# A nanobody against a CinA C-terminal domain

Let us begin with an aspartate. It sits on a helix of our target, a CinA C-terminal domain-containing protein from Pseudomonadota, and offers a negative charge beside a patch of leucine and proline side chains. Our binder is a nanobody. Every structure and change in binding here comes from computation, not from experiment.

The target: MQSVEQVVSFLEKYQLSLVTAESCTGGMMASLLAGVPGCGAVLDRGYVAYSPEAKQQCLGVDPGTIARYGLTSEEVAREMALGALDNSEANVALANTGLAEAEGEMDGLVCFACAMLMDGEPWVVSEHLRFDGERNQVREAAARHGLLQLPYYYERLRQAVAAKLPIEAAGG

The starting nanobody: EVQLVESGGGLVQAGGSLRLSCAASGSIASFYLVGWYRQAPGKQRVVVASIRRGGRIYYSNSVKGRFTISRDNAKNTVYLQMNSLKPEDTAVYYCWLFKSIDDQYWGQGTQVTVSS

Predicted complex (target, then binder):
């Protein structure tokens, strides 16, 4: 996917309504979409949640997940995405949590998650990447990456759903 | 660890009603969703109904209007009221509690048989 305009067209084509949940990108994913004429058909709402308390209160992120995996983790991003779905009218959620500037290996690390409910079941994909550059360059690159990857995340979710075999009666 | 006990299944005549219960050994209030699956003979296990933490409810098209899901967080119990039962509803019904992607819990199942 090469442009945000193409992401809006993608969302329209598949009848997707998006909710965003952002930390270090500060609402930039939602803002990039809002810049495209016609975005009102595909963007439901956006959440910006920096603090652990905000992630818990606004998005229902489990404090245990934060304690176990840290704020910058795919696990927290996945719960941010699921929480955004629960608190919105959207049918797809895109979340990120990251450190636009930090010491060592954490510098520029951003975790992404994309979630959907399909026939009453939650499905989630996630990834993490490191972005080079100064703080705002990282924030901008991460926001664009998350949006431009949305068609890929959606196809991964569809493939996972299609590959799902019967859930066997002997759960554990 | 959360343990689940389903009850309320059995044999019932078509048009009748049953109420399934799923009692959890711990708190379910914070779980992302709670729900019921069923698996008919020779068929795939499918979602019947679910409730998200925010209160939004899903019903499969085959049960909409006939089944009602509810939860009692004080008793850590999920219910499925099944009315106007049809032979097609014959299945093993499983309680399903979804805390997170990595924390899901399943009951052992309760048989529902609807005779014509």
């Amino acid at each position: 996917m090469q442009s945000v305009e193409q992401v809006v067209s993608f969302l329209e084509k598949y009848q997707l309504s998006l909710v965003t949940a952002e930390s270090c990108t500060g609402g930039m994913m939602a803002s990039l979409l809002a810049g495209v004429p016609g975005c009102g058909a595909v963007l439901d709402r956006g959440y910006v949640a920096y603090s652990p308390e905000a992630k818990q209160q606004c998005l229902g992120v489990d404090p245990g997940t934060i304690a176990r995996y840290g704020l910058t983790s795919e696990e927290v991003a996945r719960e941010m995405a699921l929480g955004a779905l629960d608190n919105s009218e959207a049918n797809v959620a895109l979340a990120n949590t990251g450190l636009a500037e930090a010491e060592g290996e954490m510098d520029g690390l951003v975790c992404f998650a994309c979630a959907m409910l399909m026939d009453g079941e939650p499905w989630v994909v996630s990834e993490h990447l490191r972005f080079d550059g100064e703080r705002n360059q990282v924030r901008e690159a991460a926001a664009r990456h998350g949006l431009l990857q949305l068609p890929y995340y959606y196809e991964r979710l569809r493939q996972a759903v299609a590959a799902k075999l019967p859930i066997e009666a002997a759960g554990g | 660890e959360v343990q689940l006990v389903e009850s309320g299944g059995g044999l019932v005549q078509a048009g009748g009603s049953l109420r399934l219960s799923c009692a959890a050994s711990g708190s379910i209030a914070s779980f992302y969703l709670v729900g019921w699956y069923r698996q008919a003979p020779g068929k795939q296990r499918v979602v019947v109904a679910s409730i998200r933490r925010g209160g939004r409810i899903y019903y499969s098209n085959s049960v909409k209007g006939r089944f009602t899901i509810s939860r009692d967080n004080a008793k850590n119990t999920v219910y499925l009221q099944m009315n106007s039962l049809k032979p097609e509803d014959t299945a093993v019904y499983y309680c399903w509690l979804f805390k997170s992607i990595d924390d899901q819990y399943w009951g052992q199942g309760t048989q529902v048989t609807v005779s014509s």

Numbering is sequential along each chain, with no antibody scheme. That aspartate is target D86, and the nanobody's CDR1 and CDR2 both touch it. CDR3 reaches target R78 and V124, while the framework meets target E121.

## D102T

Our first trial is D102T, in CDR3, and the modelled interaction gets weaker. The binder's aspartate forms a salt bridge with target R78, whereas threonine makes no lasting contact. Losing that charge pair is the likely cost, and we keep the starting design.

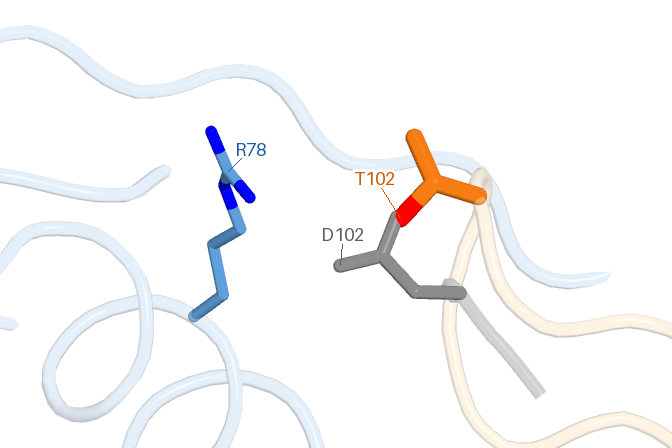
D102T near target R78, with the old side chain in gray, the new one in orange and target residues in blue. In every panel, a dashed line is a polar contact in that particular model; the text follows the consensus of the predictions, so the two can differ.

## Y32F/G54S/R56K

With Y32F/G54S/R56K, the modelled interaction gets stronger. In CDR1, F32 gives up tyrosine's hydrogen bond to the target L82 backbone, but still rests on L82, D86 and P122 and adds L117, a largely nonpolar setting for a ring. In CDR2, S54 keeps glycine's backbone hydrogen bond to target D86 and adds another through its side chain. K56 preserves arginine's links to target S88 and E89.

We cannot divide the credit, and all three mutations go forward.

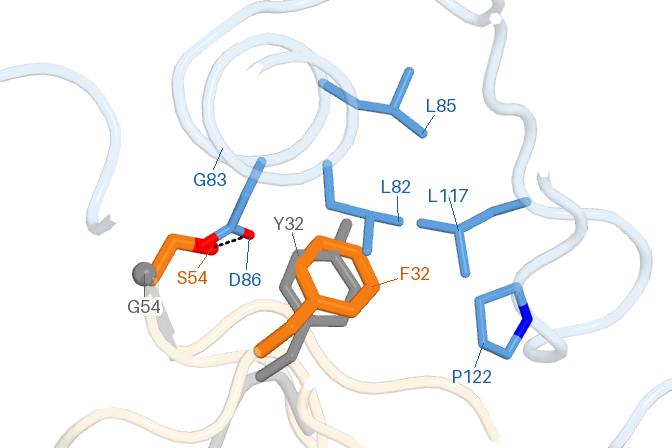
Y32F and G54S with target L82, G83, L85, D86, L117 and P122.

## I101V

Next, I101V in CDR3 strengthens the modelled interaction. Valine lies against target R78 and V124, just as isoleucine does, though the pose shifts and binder R53 loses its packing on target G60. The shorter side chain may let the loop settle better, but the contacts do not show why. V101 joins the best design so far.

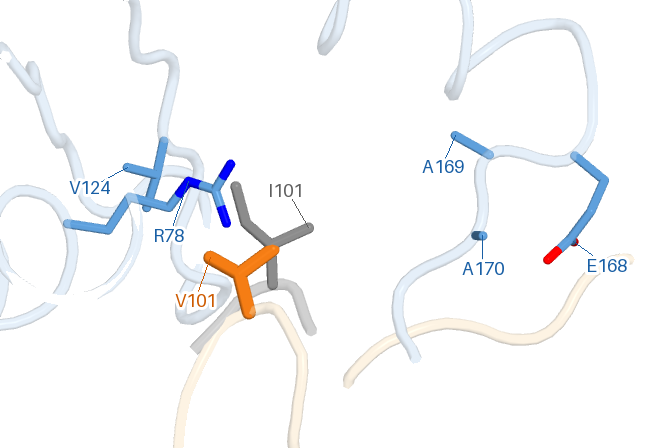
I101V with target R78, V124, E168, A169 and A170.

## F32G/L33V/K99N

F32G/L33V/K99N makes the modelled interaction much weaker. Without the ring, binder position 32 only grazes target L82, and its CDR1 neighbour at 33 makes light contact before and after. In CDR3, N99 loses lysine's salt bridge to target D62.

The nanobody shifts, gaining framework contacts with target L165 but losing hydrogen bonds to E121 and G120. Lost packing and lost charge could both contribute, and we keep none of these mutations.

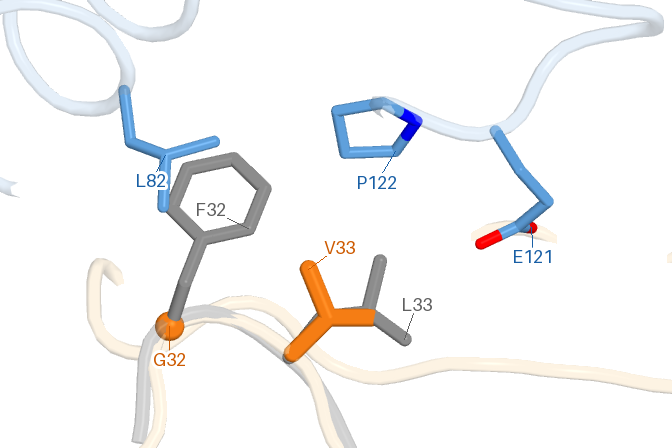
F32G and L33V near target L82, E121 and P122, with the old binder overlaid on the new pose.

## F32V/S54Y/V101I

For F32V/S54Y/V101I, the modelled interaction weakens sharply. No reliable pose emerges, so we can only reason from the old contacts. Valine may underfill the ring's place, tyrosine may crowd target D86 where serine forms hydrogen bonds, and isoleucine undoes an earlier gain. The best design so far stands.

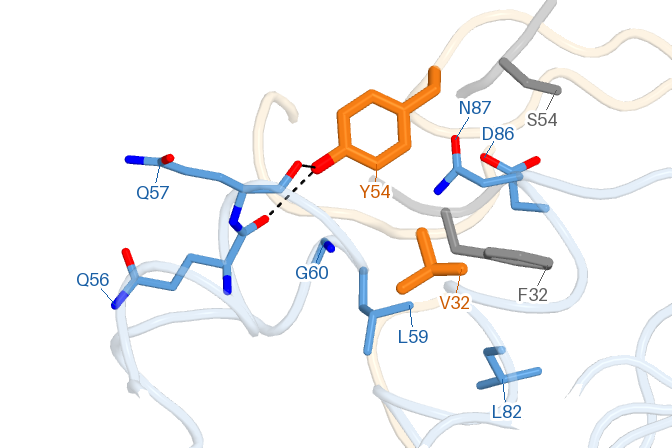
F32V and S54Y with target Q56, Q57, L59, G60, L82, D86 and N87.

## L33R/R52K/Y58H

L33R/R52K/Y58H gives a far weaker modelled interaction. Beforehand, binder L33 brushes target L117, G120 and P122, while in CDR2, R52 pairs with target D86 and Y58 lies on D119 and G120. The variant cannot be placed with confidence. A long, charged arginine may suit the nonpolar patch poorly, but we cannot single it out, and all three are dropped.

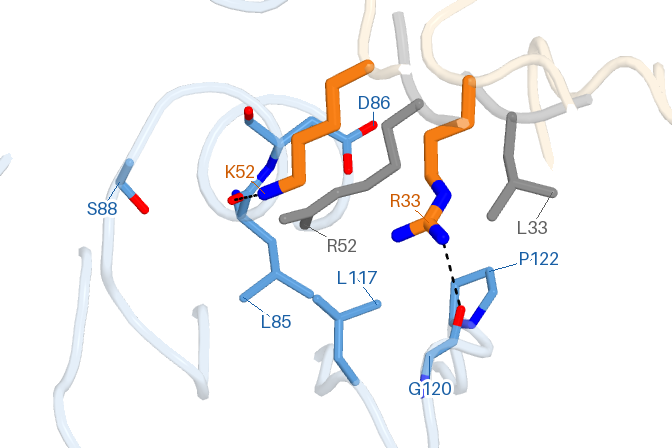
R52K and L33R with target L85, D86, S88, L117, G120 and P122.

## F32W/V101L

Now F32W/V101L, and the modelled interaction becomes much weaker. Of phenylalanine's partners, tryptophan retains only target D86, and leucine loses valine's hold on R78 and V124. In the shifted pose, binder R53 pairs with D86, but R52's salt bridge and S54's backbone hydrogen bond to it disappear. Either larger side chain may fit badly, and neither is kept.

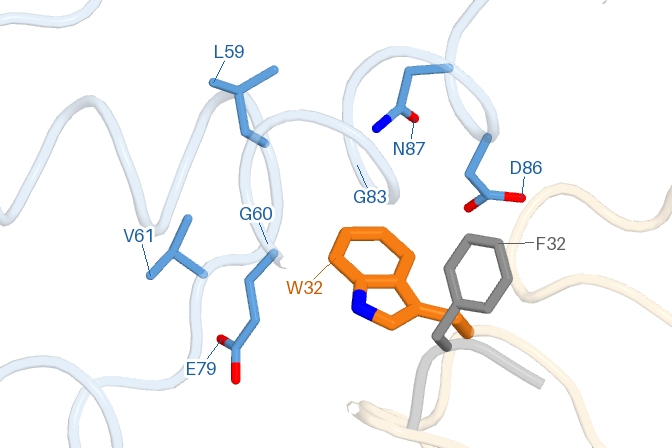
F32W with target L59, G60, V61, E79, G83, D86 and N87.

## Y58F/S100D

Y58F/S100D leaves the modelled interaction about the same. Phenylalanine covers target D119 and G120 as tyrosine does. In CDR3, serine touches target E79, while aspartate forms a salt bridge with R78 but stays near E79's negative charge. Attraction and repulsion may roughly cancel, and the pair is not adopted.

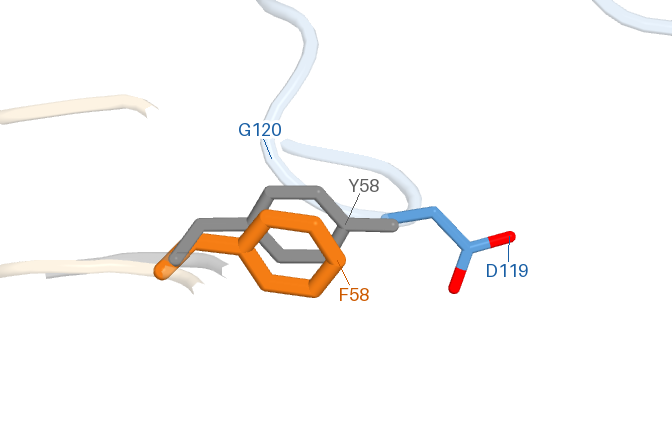
Y58F beside target D119 and G120.

## S50N/R52Q/K99L

The modelled interaction hardly changes with S50N/R52Q/K99L. In CDR2, N50 keeps serine's hydrogen bond to the target G120 backbone. Q52 trades the salt bridge to target D86 for a hydrogen bond and still touches L117, while L99 merely leans on target D62 where lysine pairs with it.

Elsewhere, binder R53 picks up a salt bridge with D86, perhaps compensating, and K56 loses its own with target E89. We keep the best design so far.

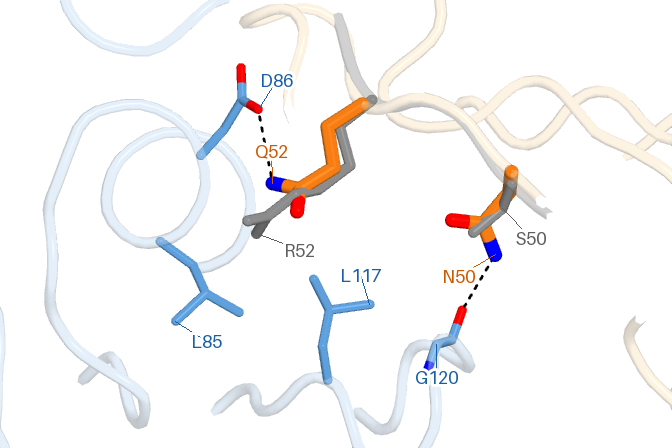
R52Q and S50N with target L85, D86, L117 and G120.

## Y58F

On its own, Y58F makes no appreciable difference to the modelled interaction. Either ring lies against target D119 and G120, suggesting that the hydroxyl adds little. Tyrosine stays.

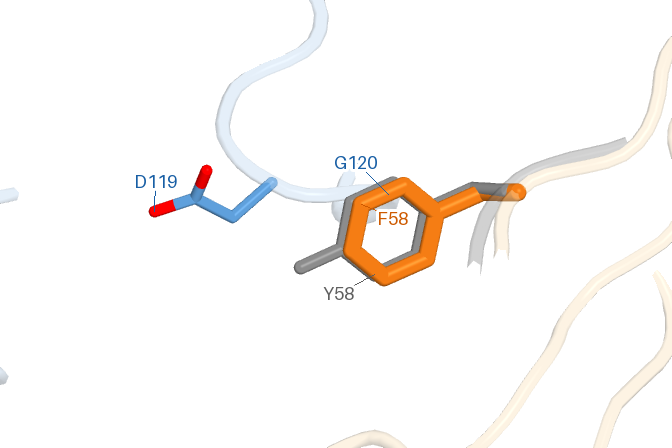
Y58F against target D119 and G120.

## R53E

Under R53E, in CDR2, the modelled interaction gets far weaker. Arginine only skims target L59, G60, G83 and D86, and glutamate skims G60 and D86. Binder S50 also loses its hydrogen bond to target G120, and K56 its salt bridge to E89.

Why would so light a contact matter? Charge acts at a distance, and the acidic surface around D86 probably repels glutamate. We retain arginine.

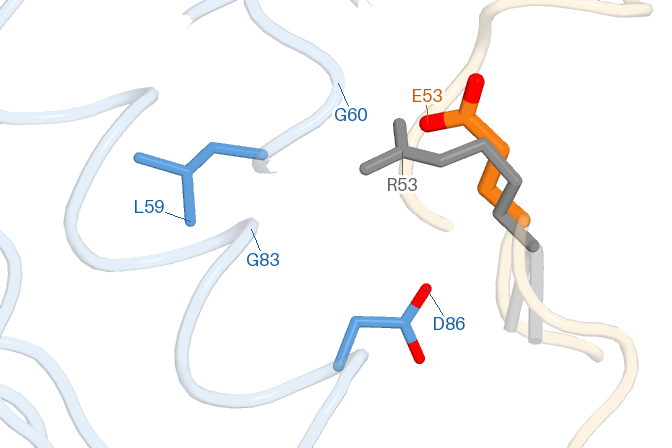
R53E with target L59, G60, G83 and D86.

## S30N/Y58F

S30N/Y58F holds the modelled interaction roughly level. Neither serine nor asparagine at binder position 30, in CDR1, engages the target consistently, and F58 again preserves the packing on target D119 and G120. Neither mutation goes forward.

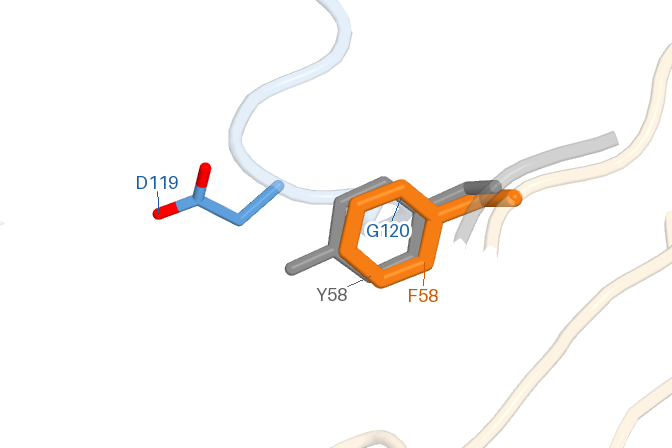
Y58F next to target D119 and G120.

## F32G

F32G alone greatly weakens the modelled interaction. The ring's packing on target L82, D86, L117 and P122 dwindles to a faint touch on D86. The pose moves: binder R52 exchanges its D86 salt bridge for backbone hydrogen bonds to target L85 and S88, and binder S50 and S54 each lose a hydrogen bond.

We can infer that the ring both fills this patch and helps position CDR2. F32 stays.

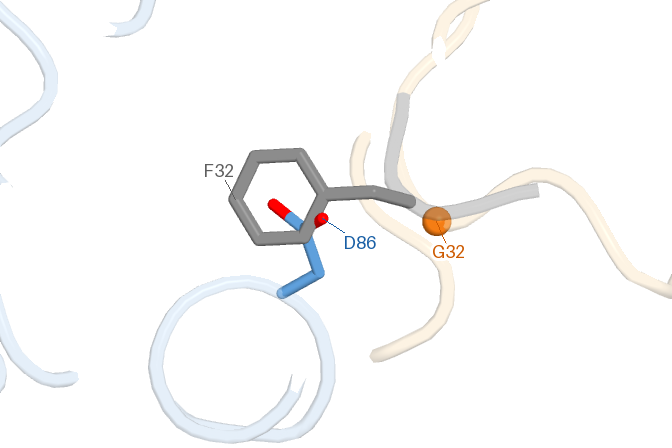
F32G near target D86, with the old binder overlaid on the new pose.

## R52L/S100D

With R52L/S100D, we get a stronger modelled interaction. Leucine gives up the salt bridge but still packs against target D86 and L117, the latter a natural nonpolar partner. D100 again pairs with target R78, close to E79. Binder L33 and R53 gain packing on target P122 and G60 respectively, while K56 loses its salt bridge to E89.

Since S100D brought no gain alongside Y58F, leucine may be the contributor, but it is never tested alone. Both mutations go forward.

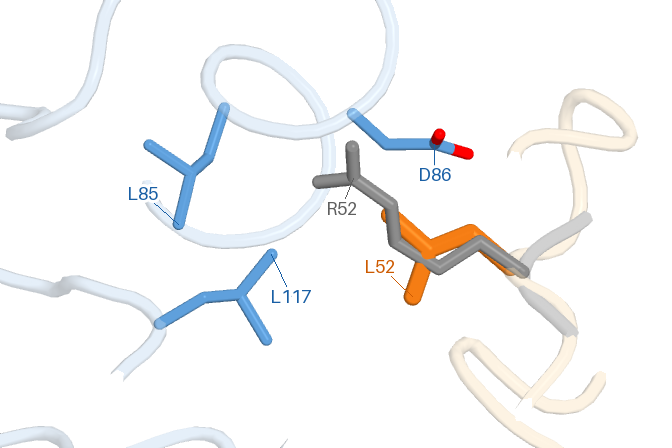
R52L with target L85, D86 and L117.

## S30K/L52H/K56S

S30K/L52H/K56S leaves the modelled interaction much weaker, with no trustworthy pose. Binder S30 has no stable contact to lose. Histidine may not reproduce leucine's packing on target D86 and L117, and serine may be too short for lysine's hydrogen bonds to the D86 and S88 backbone. The cause remains unresolved, and we discard all three.

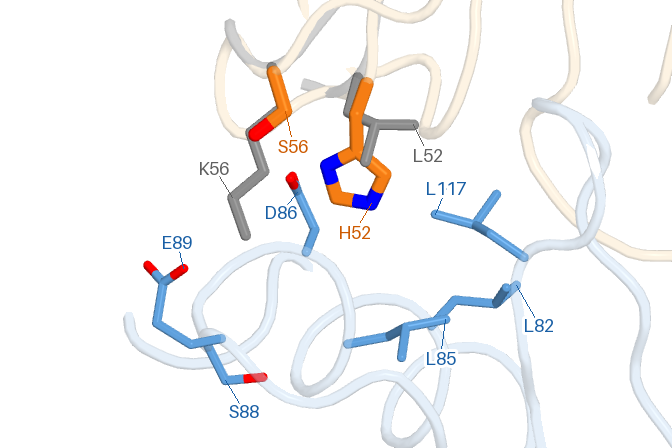
L52H and K56S near target L82, L85, D86, S88, E89 and L117, with the variant overlaid on the earlier pose.

## What this target wants

The best design overall carries Y32F/R52L/G54S/R56K/S100D/I101V. Its modelled interaction is far stronger than the starting design's, and its interface is predicted with confidence.

Its sequence: EVQLVESGGGLVQAGGSLRLSCAASGSIASFFLVGWYRQAPGKQRVVVASILRSGKIYYSNSVKGRFTISRDNAKNTVYLQMNSLKPEDTAVYYCWLFKDVDDQYWGQGTQVTVSS

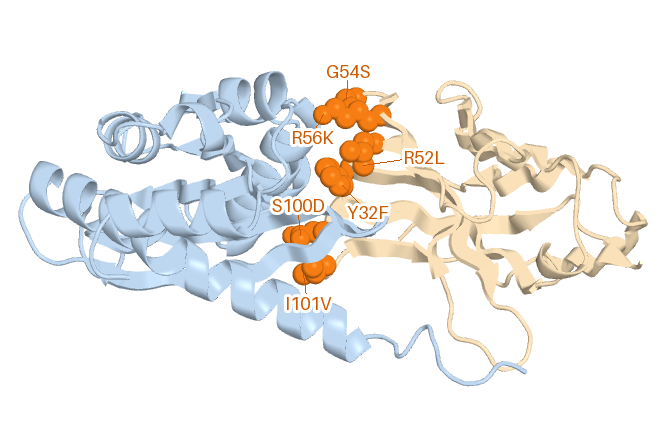
The final complex, with the target in pale blue, the binder in pale orange and side chains that differ from the start as orange spheres.

The predictions favor phenylalanine at binder position 32, covering target L82, D86, L117 and P122, with W96 and F98 also packing on P122. Around target D86, they favor arginine at binder 53 and a combination of leucine at 52, serine at 54 and lysine at 56. A salt bridge from position 52 appears dispensable.

Near target R78, they favor a compact valine at binder 101 and aspartate at 102, with a less certain case for aspartate at 100. Either tyrosine or phenylalanine serves at 58.

The clearest things to avoid, by these predictions, are removing the ring at 32, putting a negative charge at 53 and losing the one at 102. Bulkier side chains at 32, 54 and 101 also look risky, though they are tested only alongside other mutations.